User: The target is tetraacyldisaccharide 4'-kinase from Piroplasmida.

Target sequence: MSNVGVNFGRFIRIRSLSDPSIQLLHFKRTLGFLRAAKSGGAHMLVLGTKHQKSLNYQQLLSQKFDNPTKVTPEIITNAPLNYDVILCFDPIRYAKLLYNINLPCVAISKVEDFYHHRDIPDAFDYLLPLTEDFLDISI

Starting nanobody, numbered sequentially along the chain: QVQLVESGGGLVQPGGSLRLSCAASRSVIALYDVGWYRQAPGKERESVASHTVDGGTDYADSVKGRFTISRDNAKNTVYLQMNSLKPEDTAVYYCTTGLLRAGRLSWGQGTQVTVSS

Predicted complex (target, then binder):
Amino acid sequence: MSNVGVNFGRFIRIRSLSDPSIQLLHFKRTLGFLRAAKSGGAHMLVLGTKHQKSLNYQQLLSQKFDNPTKVTPEIITNAPLNYDVILCFDPIRYAKLLYNINLPCVAISKVEDFYHHRDIPDAFDYLLPLTEDFLDISI
Amino acid sequence: QVQLVESGGGLVQPGGSLRLSCAASRSVIALYDVGWYRQAPGKERESVASHTVDGGTDYADSVKGRFTISRDNAKNTVYLQMNSLKPEDTAVYYCTTGLLRAGRLSWGQGTQVTVSS
């Protein structure tokens, strides 16, 4: 078990996500990462559009991003060559394809999706739990 | 992908010090684990030091206490401070970045360190 970041990211158990304090830690950690990625000019690959109406998602995007309407396995396989970060709005759909990919992966989804789909926490480095109907994010 | 350029290598006497630097082509190094590997002639490439995105460090037993990895995310640079150098530290040193969990790393071109009288 890694002792670094043991209470953050993919190493936090699903049951702990029912704790509002843990949800806040994930939220803060994920926004800190996205702020660093955005300020650094990261090339983002955005997968899916689910949940985009639940937050002002454009605030999460760097200047350079692609959000393909058709996502082929080749796009995923080649992503480490073309991008710096994957931002996934449909983690249920993409978790299997992203497992162990050599890019930081961010999952944006409702908290209950993380409870019901254990492959999401295993496939993503950062979780942005959506707990309300709309989140107004500024980063 | 991020391109990495090492510098700071050279010839140094035993007991001396060198500081290796690694500049990344893009200001995204804060997003990745970073590390240093080395390869001596006729030997396999070995991990020397690593620095995870969350701040953890790890060192090869042969360099513990003598080498220190650090990074400056604002300058997008990784460092390896090498003290008390020995002839057996002679190698090409490579800067790396990536996610340790994924097992695939981006590599620089390497910089030669030679420790000799």
């Amino acid at each position: 078990m890694s002792n670094v970041g043991v209470n953050f990211g993919r190493f936090i158990r699903i049951r702990s996500l029912s704790d509002p304090s843990i949800q806040l830690l994930h939220f803060k950690r994920t926004l800190g990462f996205l702020r660093a990625a955005k300020s650094g000019g990261a090339h983002m690959l955005v997968l899916g559009t689910k949940h985009q109406k639940s937050l002002n998602y454009q605030q999460l995007l760097s200047q350079k991003f692609d959000n393909p309407t058709k996502v082929t396995p080749e796009i995923i396989t080649n992503a480490p060559l073309n991008y710096d970060v994957i931002l996934c709005f449909d983690p249920i759909r993409y978790a299997k394809l992203l497992y162990n990919i050599n890019l930081p992966c961010v999952a944006i989804s409702k908290v209950e999706d993380f409870y019901h789909h254990r492959d999401i926490p295993d496939a993503f480095d950062y979780l942005l739990p959506l707990t309300e109907d709309f989140l107004d994010i500024s980063i | 992908q991020v391109q990495l350029v090492e510098s700071g290598g050279g010839l140094v006497q035993p007991g001396g010090s060198l500081r290796l630097s690694c500049a990344a082509s893009r200001s995204v190094i804060a997003l990745y684990d970073v590390g240093w590997y080395r390869q001596a002639p006729g030997k396999e490439r070995e991990s020397v030091a690593s620095h995870t995105v969350d701040g953890g460090t790890d060192y090869a037993d042969s360099v513990k206490g003598r080498f220190t990895i650090s990074r400056d995310n604002a300058k997008n640079t990784v460092y390896l401070q090498m003290n008390s150098l020995k002839p057996e530290d002679t190698a090409v040193y490579y800067c790396t970045t990536g996610l340790l969990r994924a097992g695939r790393l981006s590599w620089g071109q390497g910089t030669q360190v030679t420790v000799s009288s």

Reply: All structures and binding effects discussed here are computed rather than measured.

User: What does D54H/R101M do?

Reply: It is predicted to bind far worse. In the parent sequence, binder Asp54 in CDR2 forms a salt bridge with target Arg29, while Arg101 in CDR3 pairs with target Asp125 and hydrogen-bonds to the backbone of target Ile101 and Leu103. The candidate cannot be placed reliably. Losing those charged anchors may be why, though neither substitution is isolated.

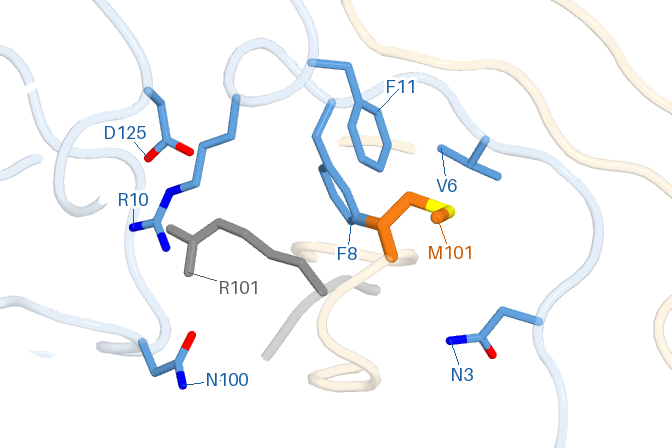
R101M near target Arg10, Asn100 and Asp125, with the old side chain gray, the new one orange and target residues blue. Dashes in these pictures mark polar contacts in a single prediction; the text goes by what most predictions agree on, which may be fewer bonds.

User: And G98F/L100V, in CDR3?

Reply: This pair is predicted to be beneficial and becomes the parent sequence. Neither position previously holds a steady contact. Now Phe98 lies against target Val6, and Val100 against target Arg10. The binder resettles, and its Arg101 no longer sits close to the like-charged Arg10. Added nonpolar contact and less repulsion could both contribute.

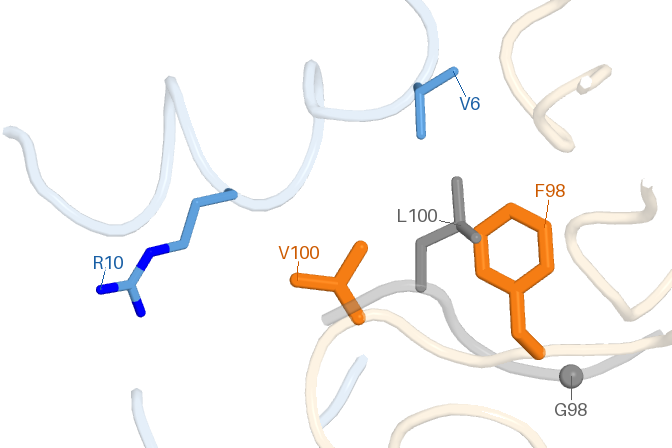
G98F/L100V beside target Val6 and Arg10, with the earlier binder overlaid on this candidate's pose.

User: What about L31I, in CDR1?

Reply: The candidate is predicted to bind worse and is dropped. Isoleucine meets the same helical patch as leucine, target Phe33, Ala36 and Ala37, and binder Arg101 even gains a hydrogen bond to the backbone of target Ala123. The contacts do not explain the decline.

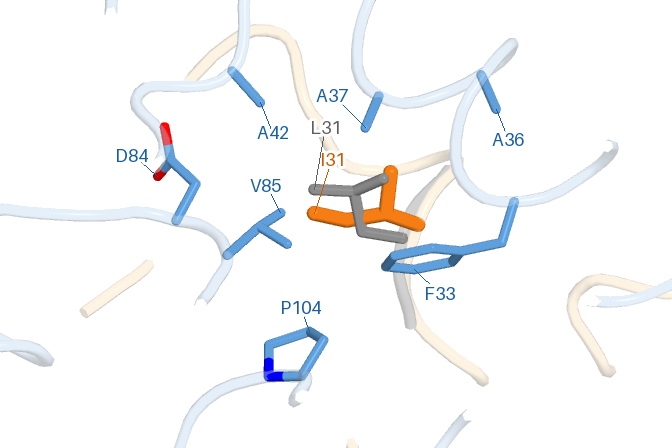
L31I with target Phe33, Ala36 and Ala37.

User: How does V28L, in the same loop, compare?

Reply: It is predicted to be neutral, so the parent sequence stays. Valine touches target Ala42 and Asp84, whereas leucine keeps only Ala42. The binder moves, breaking the salt bridges from its Arg26 to target Asp84 and its Asp54 to target Arg29. New contacts, including binder Val53 against target Phe33, may compensate.

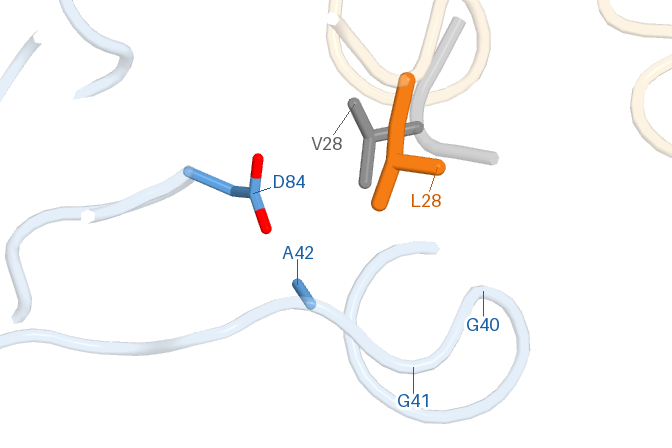
V28L near target Gly40, Ala42 and Asp84.

User: What happens with L31W/F98Y?

Reply: The prediction is strongly deleterious. Trp31 gives up target Phe33 and spreads toward Gly40, Gly41, Ala42 and Asp84, while binder Val28 loses its hold there. Tyr98 leaves target Val6 for Asp125. The bulky indole may crowd CDR1 out of position, but the added hydroxyl could also matter.

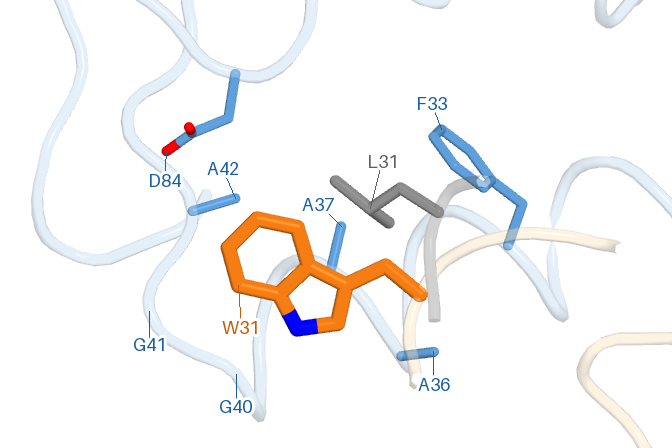
L31W among target Phe33, Ala37, Ala42 and Asp84.

User: And Y32L/D54Q?

Reply: Much worse binding is predicted, with no dependable placement on the target. In the parent sequence, Tyr32 of CDR1 rests on target Pro104, and Asp54 meets target Phe8 and Arg29. The pair removes an aromatic ring and a charge together, so their effects cannot be separated.

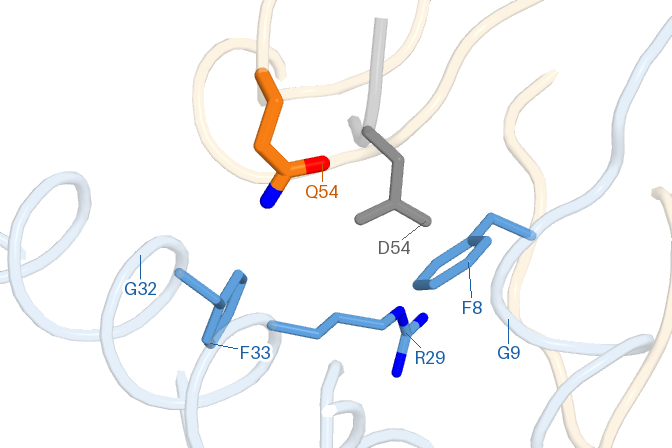
D54Q near target Phe8, Arg29 and Phe33.

User: What does L31W/T52E give?

Reply: It is predicted to bind far worse, and its binding mode is uncertain. Tryptophan replaces the leucine on the target's Phe33 patch, while glutamate brings a charge to a CDR2 position that touches nonpolar target Val6. Either could be costly. Both Trp31 candidates fare poorly, but each carries a second substitution.

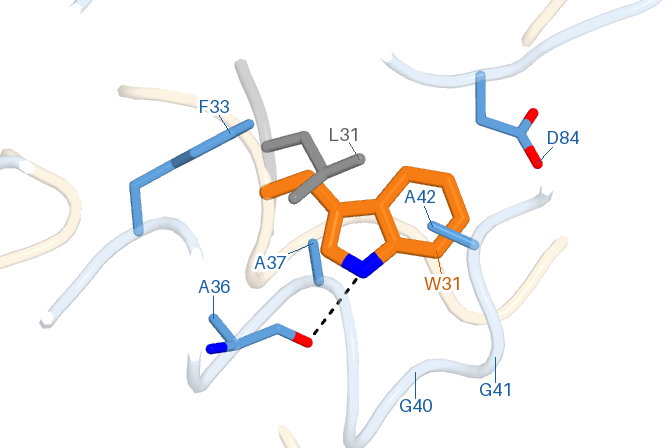
L31W alongside target Phe33, Ala36 and Ala37.

User: What about V28L/L31I together?

Reply: The combination is predicted to bind better and is carried forward, although alone the substitutions are neutral and deleterious, respectively. Leu28 keeps target Ala42, and the binder moves, losing the same salt bridges as with V28L. Ile31 releases target Ala36, keeps Phe33 and Ala37, and reaches Asp84 and Pro104. The repositioning associated with Leu28 seems to give isoleucine's branched shape a better seat.

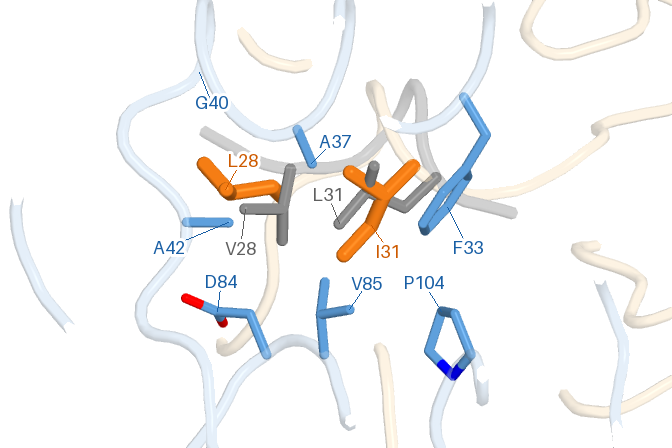
V28L/L31I with target Phe33, Ala37, Ala42, Asp84 and Pro104.

User: How does L28Q/L99A fare?

Reply: It is predicted to be highly deleterious, and no trustworthy complex emerges. In the parent sequence, Leu28 touches target Ala42, and Leu99 in CDR3 covers target Leu103, Pro104 and Asp125. Making one polar and shortening the other plausibly weakens nonpolar contact in both loops.

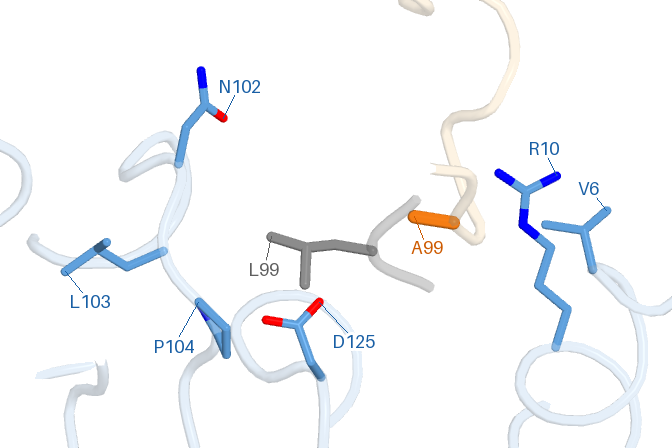
L28Q/L99A overlaid on the parent sequence's pose, showing L99A near target Leu103, Pro104 and Asp125.

User: And S50G, in CDR2?

Reply: Predicted binding is essentially unchanged, and the parent sequence keeps serine. Ser50 hydrogen-bonds to the backbone of target Gly5, whereas glycine only grazes target Asn3. Binder Thr52 takes up contact with Gly5, which may offset the lost bond.

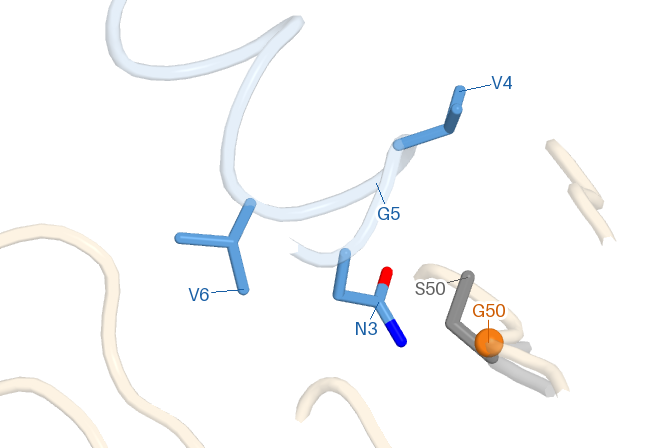
S50G beside target Asn3, Val4, Gly5 and Val6.

User: What does A102L do in CDR3?

Reply: It is predicted to be beneficial and joins the parent sequence. Alanine only brushes target Asn102 and Asp125, and leucine makes similarly light contact along target Tyr99 to Asn102. Its neighbors gain more: binder Val100 reaches target Asp125, and Arg101 engages target Tyr99 and the Leu98 backbone. The benefit may therefore come indirectly, from a better seated loop.

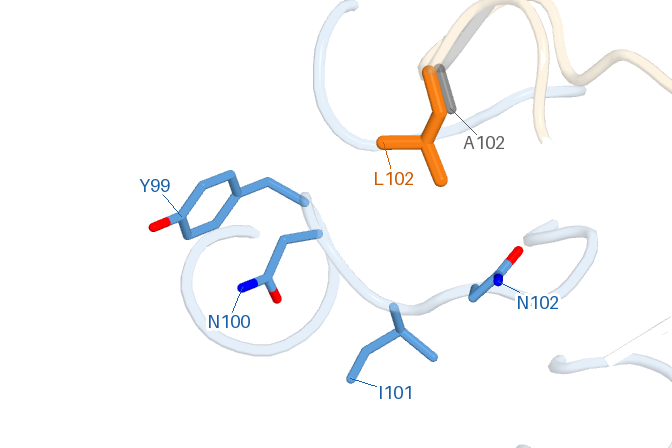
A102L next to target Tyr99, Asn100, Ile101 and Asn102.

User: What about L99V?

Reply: This candidate is predicted to bind much worse. Valine retains target Asp125 but loses Leu103 and Pro104, and binder Ile31 also lets go of Pro104. Valine is probably too short to span the patch that leucine covers.

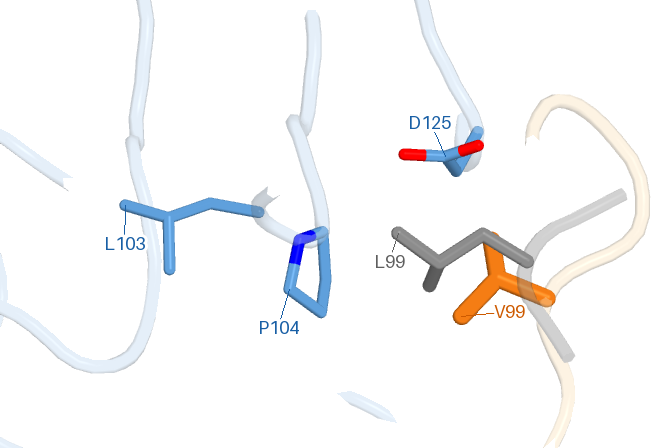
L99V with target Leu103, Pro104 and Asp125.

User: And L99F?

Reply: It too is predicted to be strongly deleterious. Phenylalanine keeps target Leu103 and Pro104 but loses Asp125, as does binder Val100. Binder Arg101 loses target Cys105 and its bond to the Ala123 backbone. With smaller and larger nonpolar side chains both faring badly, the site appears to select for leucine's shape.

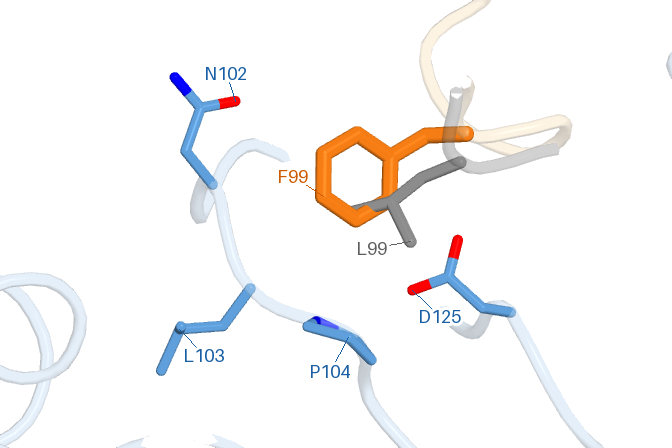
L99F near target Asn102, Leu103, Pro104 and Asp125.

User: How about F98I/L99Q?

Reply: Far worse binding is predicted. Ile98 still meets target Val6, but Gln99 trades leucine's contacts for a hydrogen bond to the backbone of target Leu103. Binder Val100 also loses target Gly9 and Arg13. The single substitutions at 99 make glutamine the likelier cause, though it is not isolated.

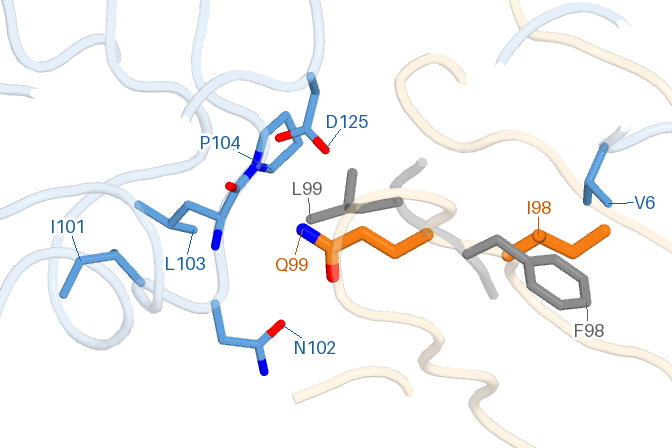
F98I/L99Q with target Val6, Leu103, Pro104 and Asp125.

User: What does D33T/S50K do?

Reply: The pair is predicted to bind worse. Asp33 in CDR1 lightly touches target Arg29 and Tyr126, while threonine has no lasting partner. Lys50 exchanges the bond to target Gly5 for contact with Val6, and binder Phe98 and Asp58 lose target Val6 and Val4, respectively. Since glycine is tolerated at 50, lysine's bulk or charge, or the loss of Asp33, seems more important than the missing bond.

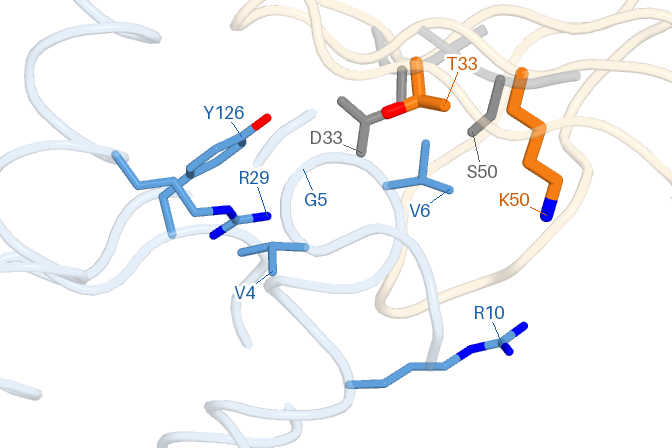
D33T/S50K near target Val4, Gly5, Val6, Arg29 and Tyr126.

User: And L28V/V100R?

Reply: It is predicted to be markedly deleterious. Val28 keeps leucine's contacts with target Gly40 and Ala42. Arg100, however, abandons valine's site at target Gly9, Arg10, Arg13 and Asp125 and ends up near target Arg29. The binder is displaced and loses contacts along target Val4 to Val6. Repulsion in this arginine-rich region is plausible, though undoing the Leu28 and Ile31 pairing may contribute.

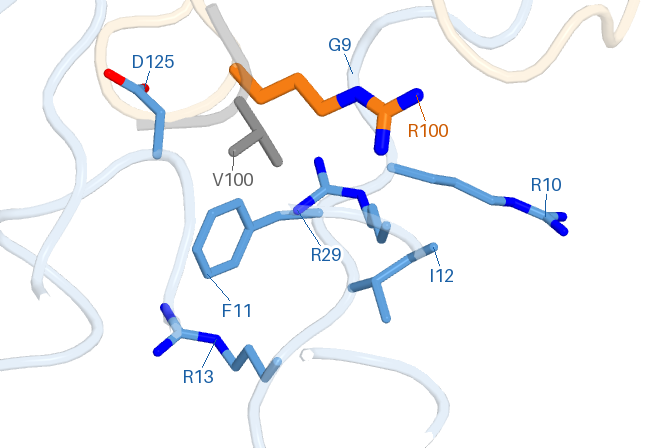
V100R among target Arg10, Arg13, Arg29 and Asp125.

User: What about L28Y/V100P?

Reply: A large loss in binding is predicted. Tyr28 adds target Gly41 and Asp84 to leucine's contacts, while Pro100 leaves valine's site for target Phe11. The binder reorients, and its Ser50 and Phe98 lose target Gly5 and Val6. Proline may distort CDR3, or tyrosine's bulk may push CDR1 aside.

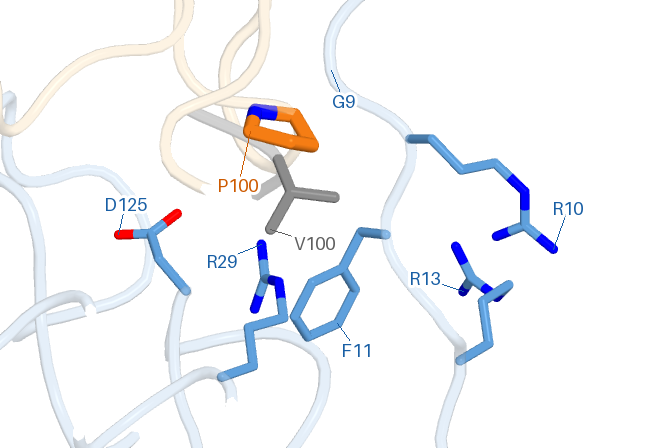
V100P near target Gly9, Arg10, Phe11 and Arg13.

User: Which design is best overall?

Reply: The one carrying V28L/L31I/G98F/L100V/A102L. It is predicted to bind far better than the starting nanobody, with a confidently modelled interface.

Final sequence: QVQLVESGGGLVQPGGSLRLSCAASRSLIAIYDVGWYRQAPGKERESVASHTVDGGTDYADSVKGRFTISRDNAKNTVYLQMNSLKPEDTAVYYCTTFLVRLGRLSWGQGTQVTVSS

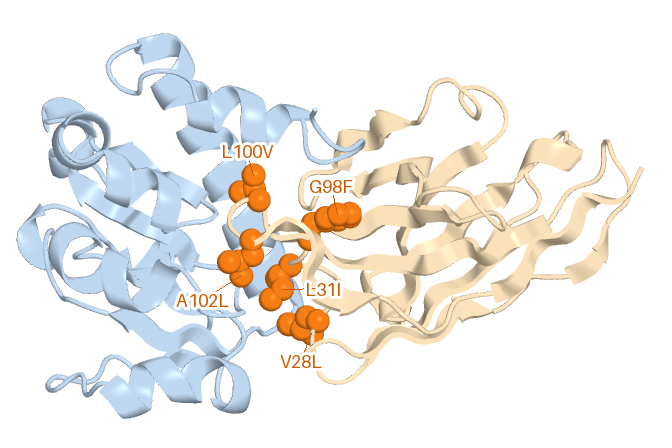
The whole final complex, with the target pale blue, the binder pale orange and side chains that differ from the start as orange spheres.

User: What does this target want from a binder?

Reply: The predictions favor closely fitted nonpolar side chains around an arginine anchor. In CDR3, binder Leu99 has the clearest support, spanning target Leu103, Pro104 and Asp125. Arg101 pairs with target Asp125 and bonds to surrounding backbone, though it is never changed alone. Phe98 against target Val6 and Val100 beside target Arg10 and Arg13 are favored as a pair, and Leu102 seems to help seat the loop.

In CDR1, the predictions favor Leu28 and Ile31 together, covering target Phe33, Ala37, Ala42 and Pro104. In CDR2, small residues suit position 50, and the salt bridge from binder Asp54 appears dispensable.

They disfavor shrinking or enlarging Leu99, and Ile31 without Leu28. On the weaker evidence of paired substitutions, they also argue against tryptophan at 31, arginine or proline at 100, lysine at 50, and polar or charged replacements at nonpolar contacts.